# Nanobody recognition of a DUF4176 protein

The target is a DUF4176 domain-containing protein from Bacilli.

Target sequence: MEILPIGSVVQLKNGDIKLMILNRAPLYNQDGVIGYFDYSACIYPAGKIEDQVYFFNNENIEKIYFKGYVDDQEKLFQEQYEEKIKNIQYPKFKVENE

Starting nanobody, numbered sequentially like the target: QVQLQESGGGVVGPGGSLRLACAFSGRTDDVLIIAWFRQTPGEERDFVAAIVLVYGVTSYGDFVEGRFTITRDNAKNTVNLQMNFLKPEDTADYYCAAERKGSVLPRYDYWGQGTQVTVSS

Predicted starting complex, target first:
Amino acid sequence: MEILPIGSVVQLKNGDIKLMILNRAPLYNQDGVIGYFDYSACIYPAGKIEDQVYFFNNENIEKIYFKGYVDDQEKLFQEQYEEKIKNIQYPKFKVENE
Amino acid sequence: QVQLQESGGGVVGPGGSLRLACAFSGRTDDVLIIAWFRQTPGEERDFVAAIVLVYGVTSYGDFVEGRFTITRDNAKNTVNLQMNFLKPEDTADYYCAAERKGSVLPRYDYWGQGTQVTVSS
Repeated sequence: MEILPIGSVVQLKNGDIKLMILNRAPLYNQDGVIGYFDYSACIYPAGKIEDQVYFFNNENIEKIYFKGYVDDQEKLFQEQYEEKIKNIQYPKFKVENE
Repeated sequence: QVQLQESGGGVVGPGGSLRLACAFSGRTDDVLIIAWFRQTPGEERDFVAAIVLVYGVTSYGDFVEGRFTITRDNAKNTVNLQMNFLKPEDTADYYCAAERKGSVLPRYDYWGQGTQVTVSS
């Protein structure tokens, strides 16, 4: 599974506002339990409003409007990402669909 | 928390216009996004439009095709949906929904009871 670059612009299922990806494998503390998601993102085009970010996974994405910048550094990041996730010591959180 | 009340639904012929309003009350300083959804019986809700209250950023479902406009009345806690060039396919129950500040999950926390829009020839 290919991870999207930061700066990618997406729309989640249910037709919400466009989001721009900020992080890959961000950690989230849910009531003392630390886990991760595939992404965190801000509102596009407004950007990060105060501390507001959203967390979600690849399966939550409906549409990709733009894939972010990919150079040799990003390619290396993606090659290393699969091994990083294999060895991650945190549970993966899910966003439940209604 | 936050209470939502829709109004402005009704019956109109094809090509006509309607203006829906969503009044929100309660902890209104805690609201980040107001959105409109629509639903026909037996189908999933369709995203219609959303407005981010702080900067007025708007988003529309693909089927809108420039026919609808979502706006905020800054003097009131009201978000309006102007619907022009209505088609029979726009017949549905229309719901407003609100997302609170600080939500980390991509879903709306508060929902109104809906207002019916019927477009018939």

Nothing was measured in a laboratory: all structures and outcomes are computed predictions.

## Round 1

V104I/Y108D changed the binder's CDR3, where Val104 lay against target Tyr28 and Phe55 and Tyr108 hydrogen-bonded to target Asp16. The pair was predicted to make a looser binder than the starting design, which remained the current lead. No reliable complex emerged. A carboxylate near Asp16 may have been repelled, although the mutations were not separated.

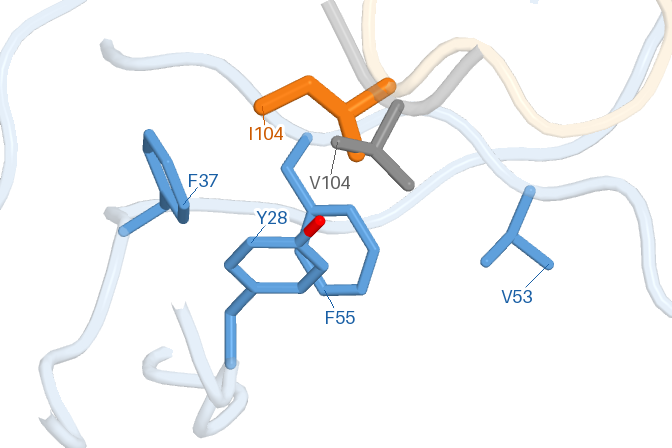
V104I near target Tyr28 and Phe55, with the old side chain gray, the new one orange and target residues blue. Throughout, dashed lines are the polar contacts of just the one model drawn; the text follows the consensus of the predictions, so the two can differ.

## Round 2

E99R/P106Q replaced binder Glu99, which touched and hydrogen-bonded to target Tyr54, and Pro106, which rested on target Leu12. Predicted binding strength grew, and this variant became the current lead.

Arg99 kept the Tyr54 contacts and added a salt bridge to target Asp16. Gln106 lay against target Leu12, Leu19 and Tyr54, hydrogen-bonding to Asp16 and to the backbone of Asp16 and Ile17. Binder Val52 and Val57 also gained contact with Ile17. Both new residues plausibly suited this acidic loop, since arginine reverses the charge and glutamine offers donors that proline lacks.

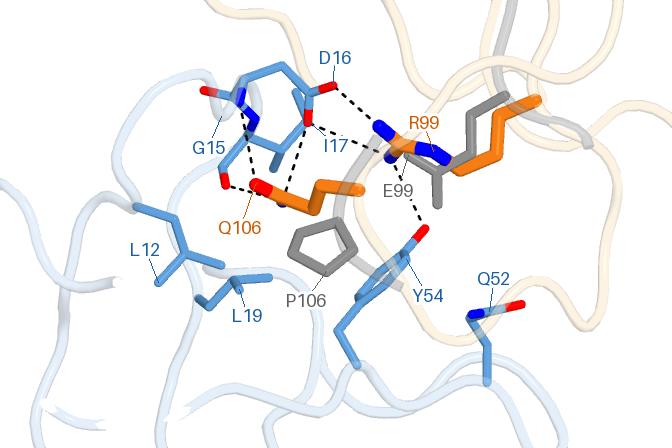
E99R/P106Q among target Leu12, Asp16, Ile17, Leu19 and Tyr54.

## Round 3

S103Y/Q106S altered binder Ser103, which made a backbone hydrogen bond to target Gln52, and Gln106, with its network around target Asp16. The predicted outcome was a loss of affinity, so the current lead stood.

The loop shifted: Tyr103 settled on target Tyr28 and Phe55, Ser106 made only a backbone hydrogen bond to target Asn14, and binder Arg99 lost its bond to Tyr54. Serine was probably too short to sustain the network, and tyrosine may have encouraged the slip.

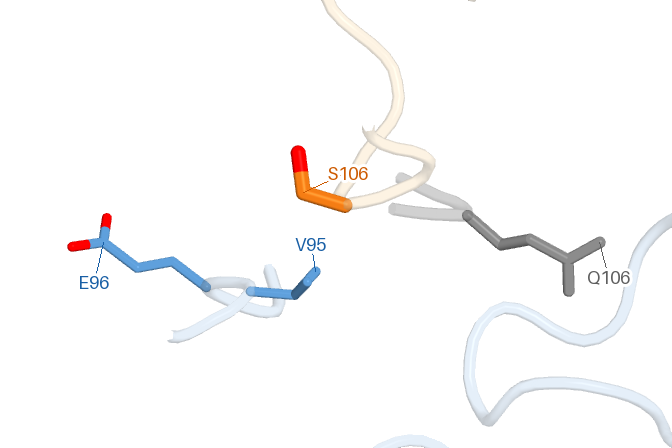
Q106S near target Val95 and Glu96, with the old binder superimposed on the new pose.

## Round 4

S103L/R107W replaced binder Ser103, beside target Gln52, and Arg107, which hydrogen-bonded to the backbone of target Glu96. With both introduced, predicted affinity fell steeply, and neither was kept. The model found no dependable arrangement. Losing a positive charge near the target's acidic tail was one possible cause, and a greasy side chain at 103 another.

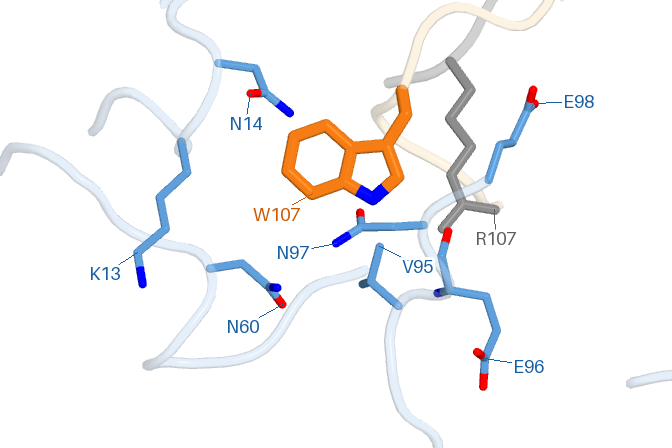
R107W near target Val95, Glu96 and Glu98.

## Round 5

S103I/Y108G changed the same binder serine together with Tyr108, which leaned on and hydrogen-bonded to target Asp16. The computed effect on binding was a large reduction, and the pair was dropped. Placement was again uncertain. Glycine, like aspartate earlier, removed the tyrosine's ring and hydroxyl, but isoleucine could have shared the blame.

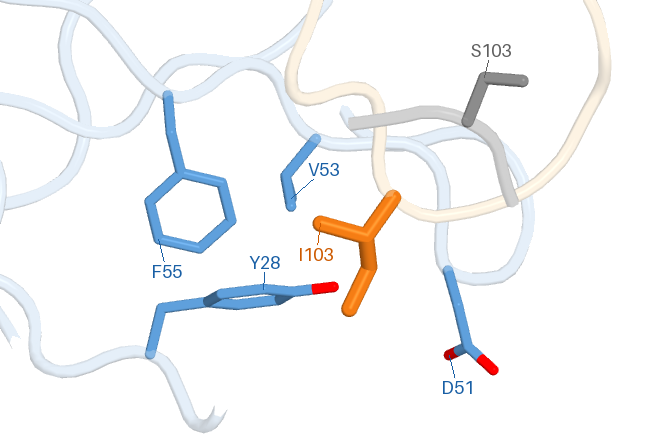
S103I near target Tyr28, Val53 and Phe55.

## Round 6

S103H/L105W substituted binder Ser103, bonded to target Gln52, and Leu105, which touched target Val95. With these in place, modelled binding was about the same as for the current lead, which was retained. His103 preserved the backbone bond, and Trp105 reached target Glu96 as well as Val95. There appeared to be room for larger side chains, without evident reward.

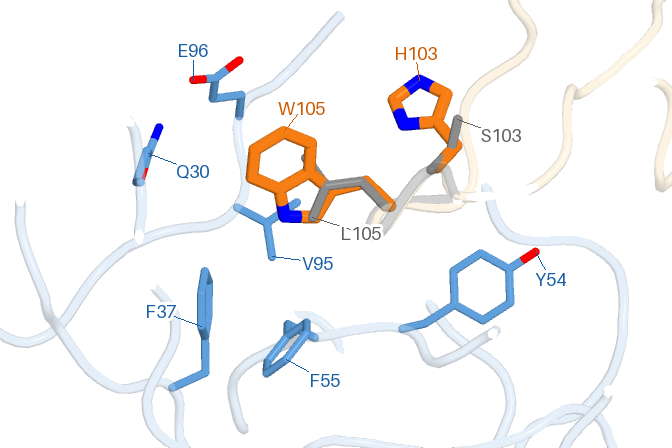
S103H/L105W near target Phe55, Val95 and Glu96.

## Round 7

V57I/S103T enlarged binder Val57, a CDR2 residue resting on target Ile17, Pro45 and Ala46, and Ser103, next to target Gln52. The pair was predicted to make a tighter binder and became the current lead.

Both residues kept their partners. Binder Lys101 gained a salt bridge to target Glu50, while Tyr108 stopped leaning on Asp16. Isoleucine may have filled its nonpolar patch better, and threonine's branching may have steadied CDR3.

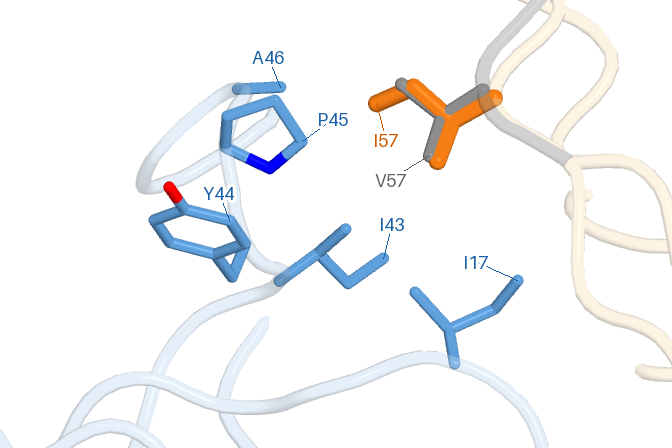
V57I against target Ile17, Pro45 and Ala46.

## Round 8

Y55F/T103Q changed binder Tyr55, lying on target Ala46 and Ile49, and Thr103, with its backbone bond to target Gln52. Predicted binding strength persisted, leaving the current lead in place. Both new residues reproduced the old contacts, suggesting that the ring at 55 mattered more than its hydroxyl.

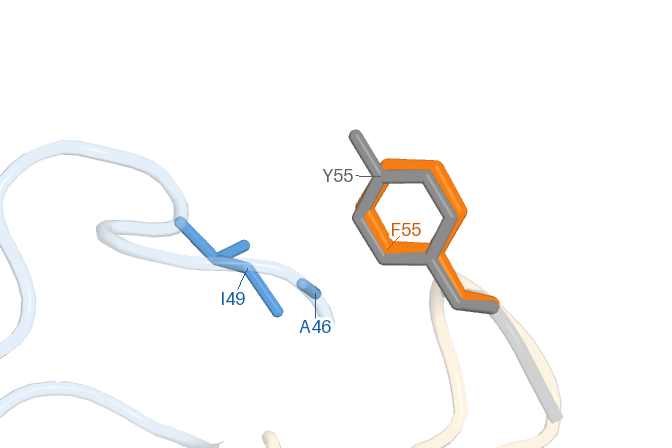
Y55F beside target Ala46 and Ile49.

## Round 9

L32F/T103Q replaced binder Leu32 in CDR1 and Thr103, both in contact with target Gln52. The prediction was no change in affinity, and neither mutation was adopted. Phe32 additionally reached target Ile49, but Gln103 only grazed the target and binder Arg107 lost its bond to Glu96. Gains and losses may have cancelled.

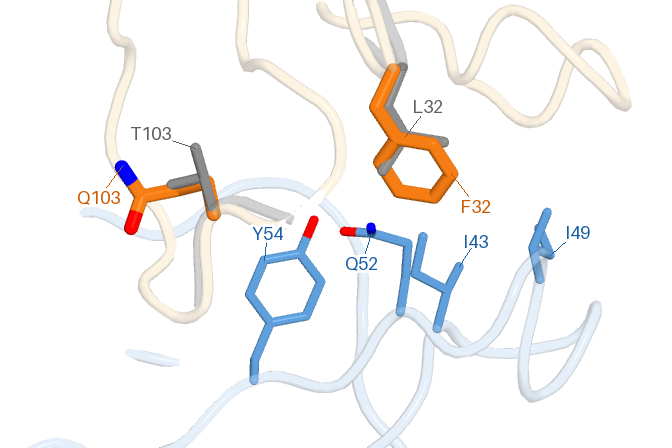
L32F/T103Q near target Ile43, Ile49, Gln52 and Tyr54.

## Round 10

K101R/D109S altered binder Lys101, salt-bridged to target Glu50, and Asp109, which had no lasting target contact. Computed affinity fell sharply, and the variant was discarded. No trustworthy pose was obtained, and the contacts did not explain why. Arginine conserved the charge, so Asp109 may have been supporting the loop's own shape.

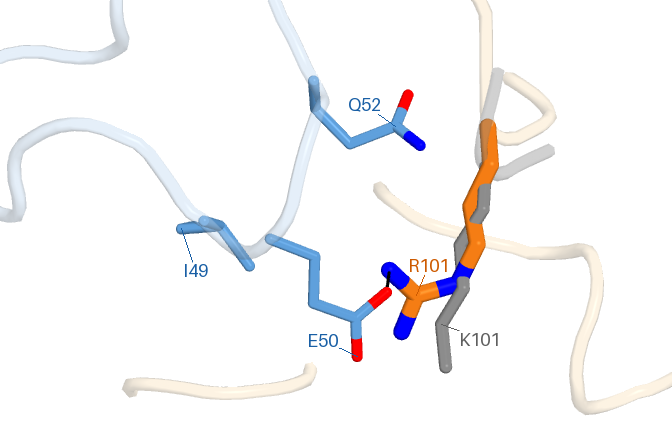
K101R near target Glu50 and Gln52.

## Round 11

L32F/V104I enlarged binder Leu32, on target Gln52, and Val104, which lay on target Tyr28 and Phe55 and paired with the Phe55 backbone. The predicted effect on binding was an improvement, making this the current lead.

Phe32 now spanned target Ile43, Ile49, Gln52 and Tyr54, Ile104 retained valine's contacts, and binder Gln106 also touched target Gly15. Fuller hydrophobic packing was the likely reason. Each mutation had appeared earlier without benefit, showing how a partner or background can change the result.

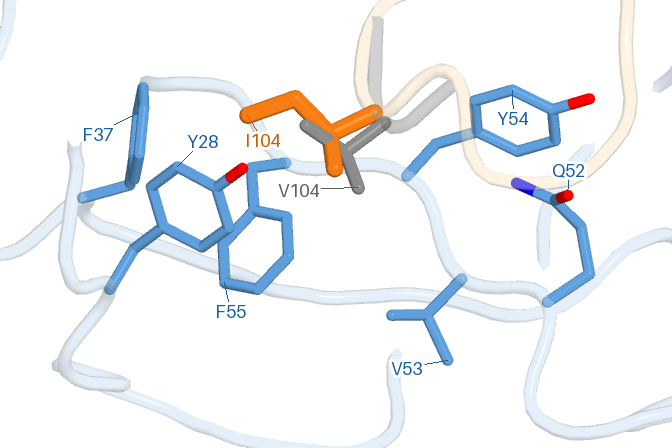
V104I against target Tyr28 and Phe55.

## Round 12

K101R/L105N changed binder Lys101, paired with target Glu50, and Leu105, on target Val95. Binding was predicted to be weaker than for the current lead, which stayed. Arg101 maintained the salt bridge, but Asn105 merely brushed target Tyr54 and Val95, and binder Gln106 lost target Leu19. Since tryptophan had been tolerated, position 105 probably needed nonpolar bulk.

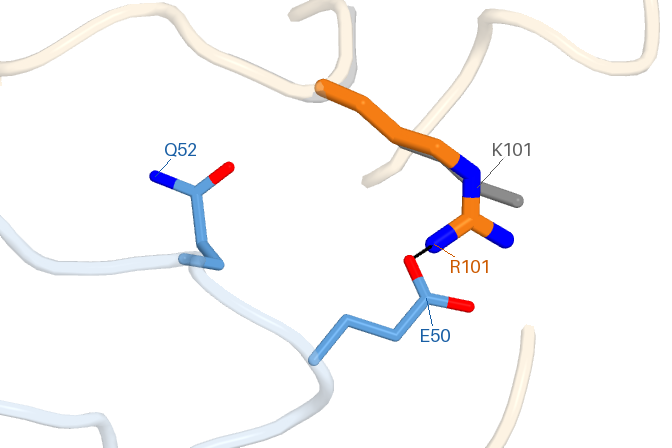
K101R beside target Glu50 and Gln52.

## Round 13

F32N/G102D replaced binder Phe32, which covered target Ile43, Ile49, Gln52 and Tyr54, and Gly102, whose backbone bond went to Gln52. The pair was predicted to make a far looser binder and was set aside. The complex could not be placed reliably. Asparagine presumably gave up hydrophobic packing, while aspartate brought bulk and negative charge toward target Glu50 and Asp51.

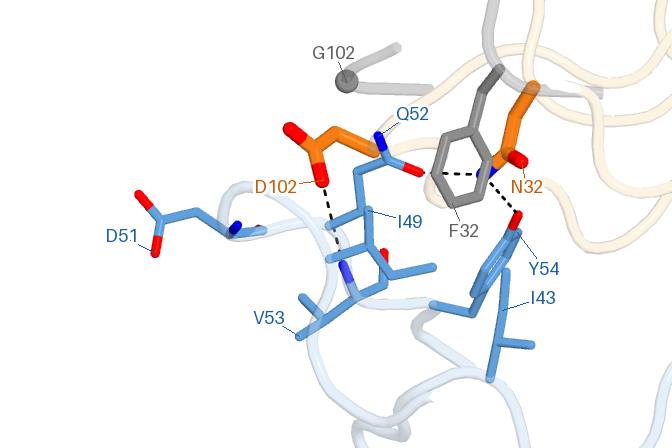
F32N/G102D near target Ile49, Asp51, Gln52 and Tyr54.

## Round 14

F32V/Q106F exchanged binder Phe32, on the patch around target Ile49, and Gln106, bonded to target Asp16 and Ile17. Modelled binding strength shrank greatly, so the current lead remained. Val32 made no lasting contact, Phe106 touched only target Leu12, and binder Arg99 lost its bond to Tyr54. Valine seemed too short, and phenylalanine could not supply glutamine's hydrogen bonds.

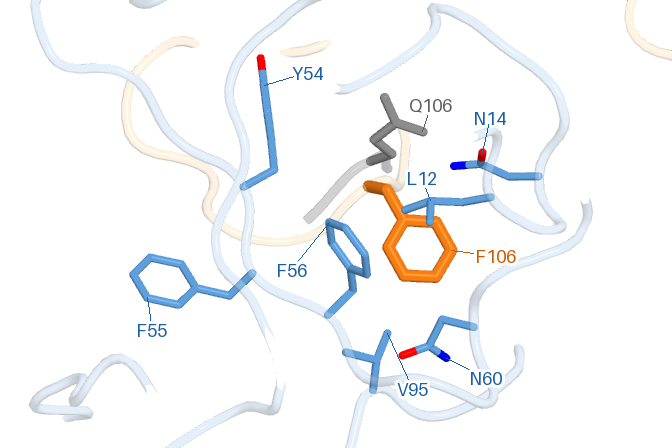
Q106F near target Leu12, Asn14 and Tyr54.

## Round 15

I33Y/I104M changed binder Ile33, which only skimmed target Asp16, Ile17 and Tyr54, and Ile104, on target Tyr28 and Phe55. The predicted outcome was a large loss of affinity, and both were rejected. With no credible pose, the cause remained open. Tyrosine may have crowded its neighbours, or methionine lacked the branching that favors an extended backbone.

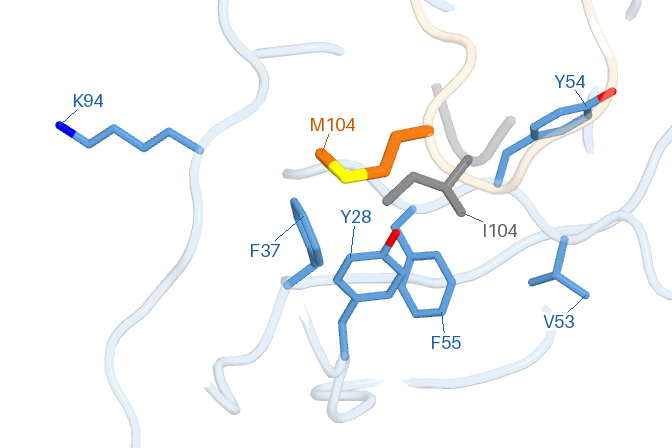
I104M near target Tyr28, Phe37 and Phe55.

## Round 16

F32S/V52Y replaced binder Phe32 and Val52, which both touched target Ile43, with Val52 also reaching target Ile17. Expected affinity fell markedly, and the current lead was kept. Ser32 lost steady contact, Tyr52 scarcely met the target, and binder Tyr55 and Ile57 shed contacts. The small residue at 32 probably left a gap, while the large one at 52 displaced CDR2.

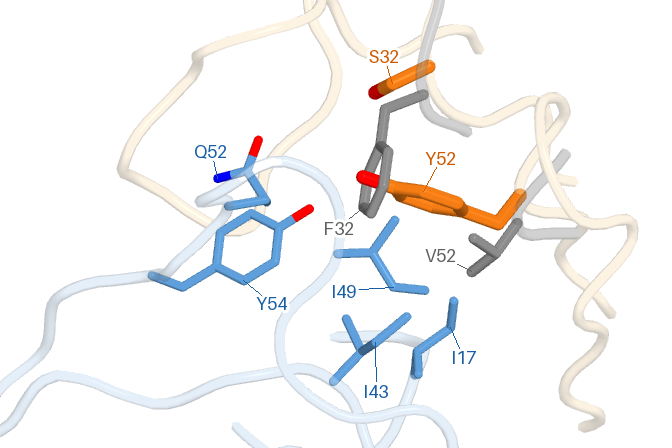
F32S/V52Y near target Ile17, Ile43, Ile49 and Tyr54.

## Round 17

S59V/I104R altered binder Ser59, which touched target Ile17 and hydrogen-bonded to the Asp16 backbone, and Ile104, on target Tyr28 and Phe55. The computed effect on binding was a large reduction, and neither was carried forward.

Val59 touched Asp16 and Ile17 without the hydrogen bond. Arg104 kept isoleucine's contacts and bonded to the backbone of target Asp51, but binder Lys101 lost its salt bridge and Gly102 its bond to Gln52. The missing hydroxyl, a rearranged CDR3, or both could have been responsible.

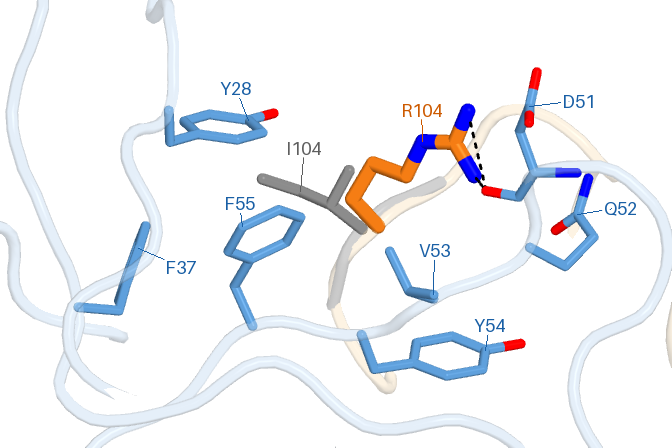
I104R near target Tyr28, Asp51 and Phe55.

## What the target asks of a binder

The best design came from round 11 and carried L32F/V57I/E99R/S103T/V104I/Q106 in place of the starting residues, the glutamine arising from P106Q. It was predicted to bind far better than the starting nanobody, with moderate confidence in its interface.

Final sequence: QVQLQESGGGVVGPGGSLRLACAFSGRTDDVFIIAWFRQTPGEERDFVAAIVLVYGITSYGDFVEGRFTITRDNAKNTVNLQMNFLKPEDTADYYCAARRKGTILQRYDYWGQGTQVTVSS

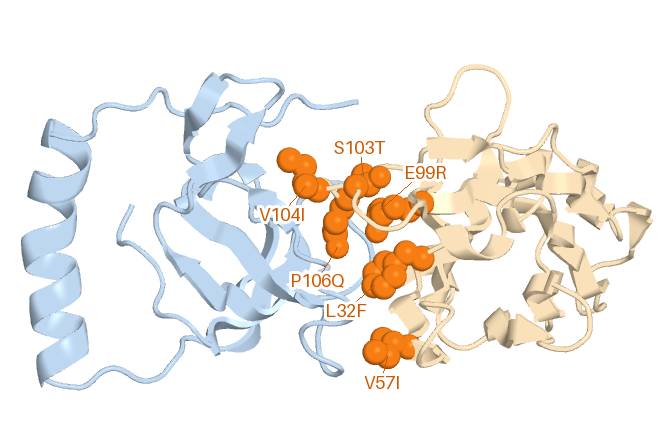
The final complex, with the target pale blue, the binder pale orange and the changed side chains as orange spheres.

Because mutations came in pairs, preferences at single positions remained inferences. Around target Asp16, the predictions favored hydrogen-bond donors and positive charge, supplied by binder Ser59, Arg99, Gln106 and Tyr108. Binder Lys101 complemented target Glu50, and Arg107 held the Glu96 backbone.

The nonpolar surfaces favored closely fitted side chains: binder Phe32 over target Ile43, Ile49 and Tyr54, compact Val52 and Ile57 against target Ile17, and a ring at 55 against target Ala46 and Ile49. Branched Ile104 suited target Tyr28 and Phe55, and a bulky nonpolar residue at 105 suited target Val95. Binder Gly102 and a polar residue at 103, threonine in the best design, maintained backbone bonds to target Gln52.

The predictions argued against small residues at binder position 32, large rings at 33 or 52, greasy residues at 103 and long flexible chains at 104. They also disfavored acids near the target's acidic loops and any loss of the hydrogen bonds from Gln106 or Tyr108.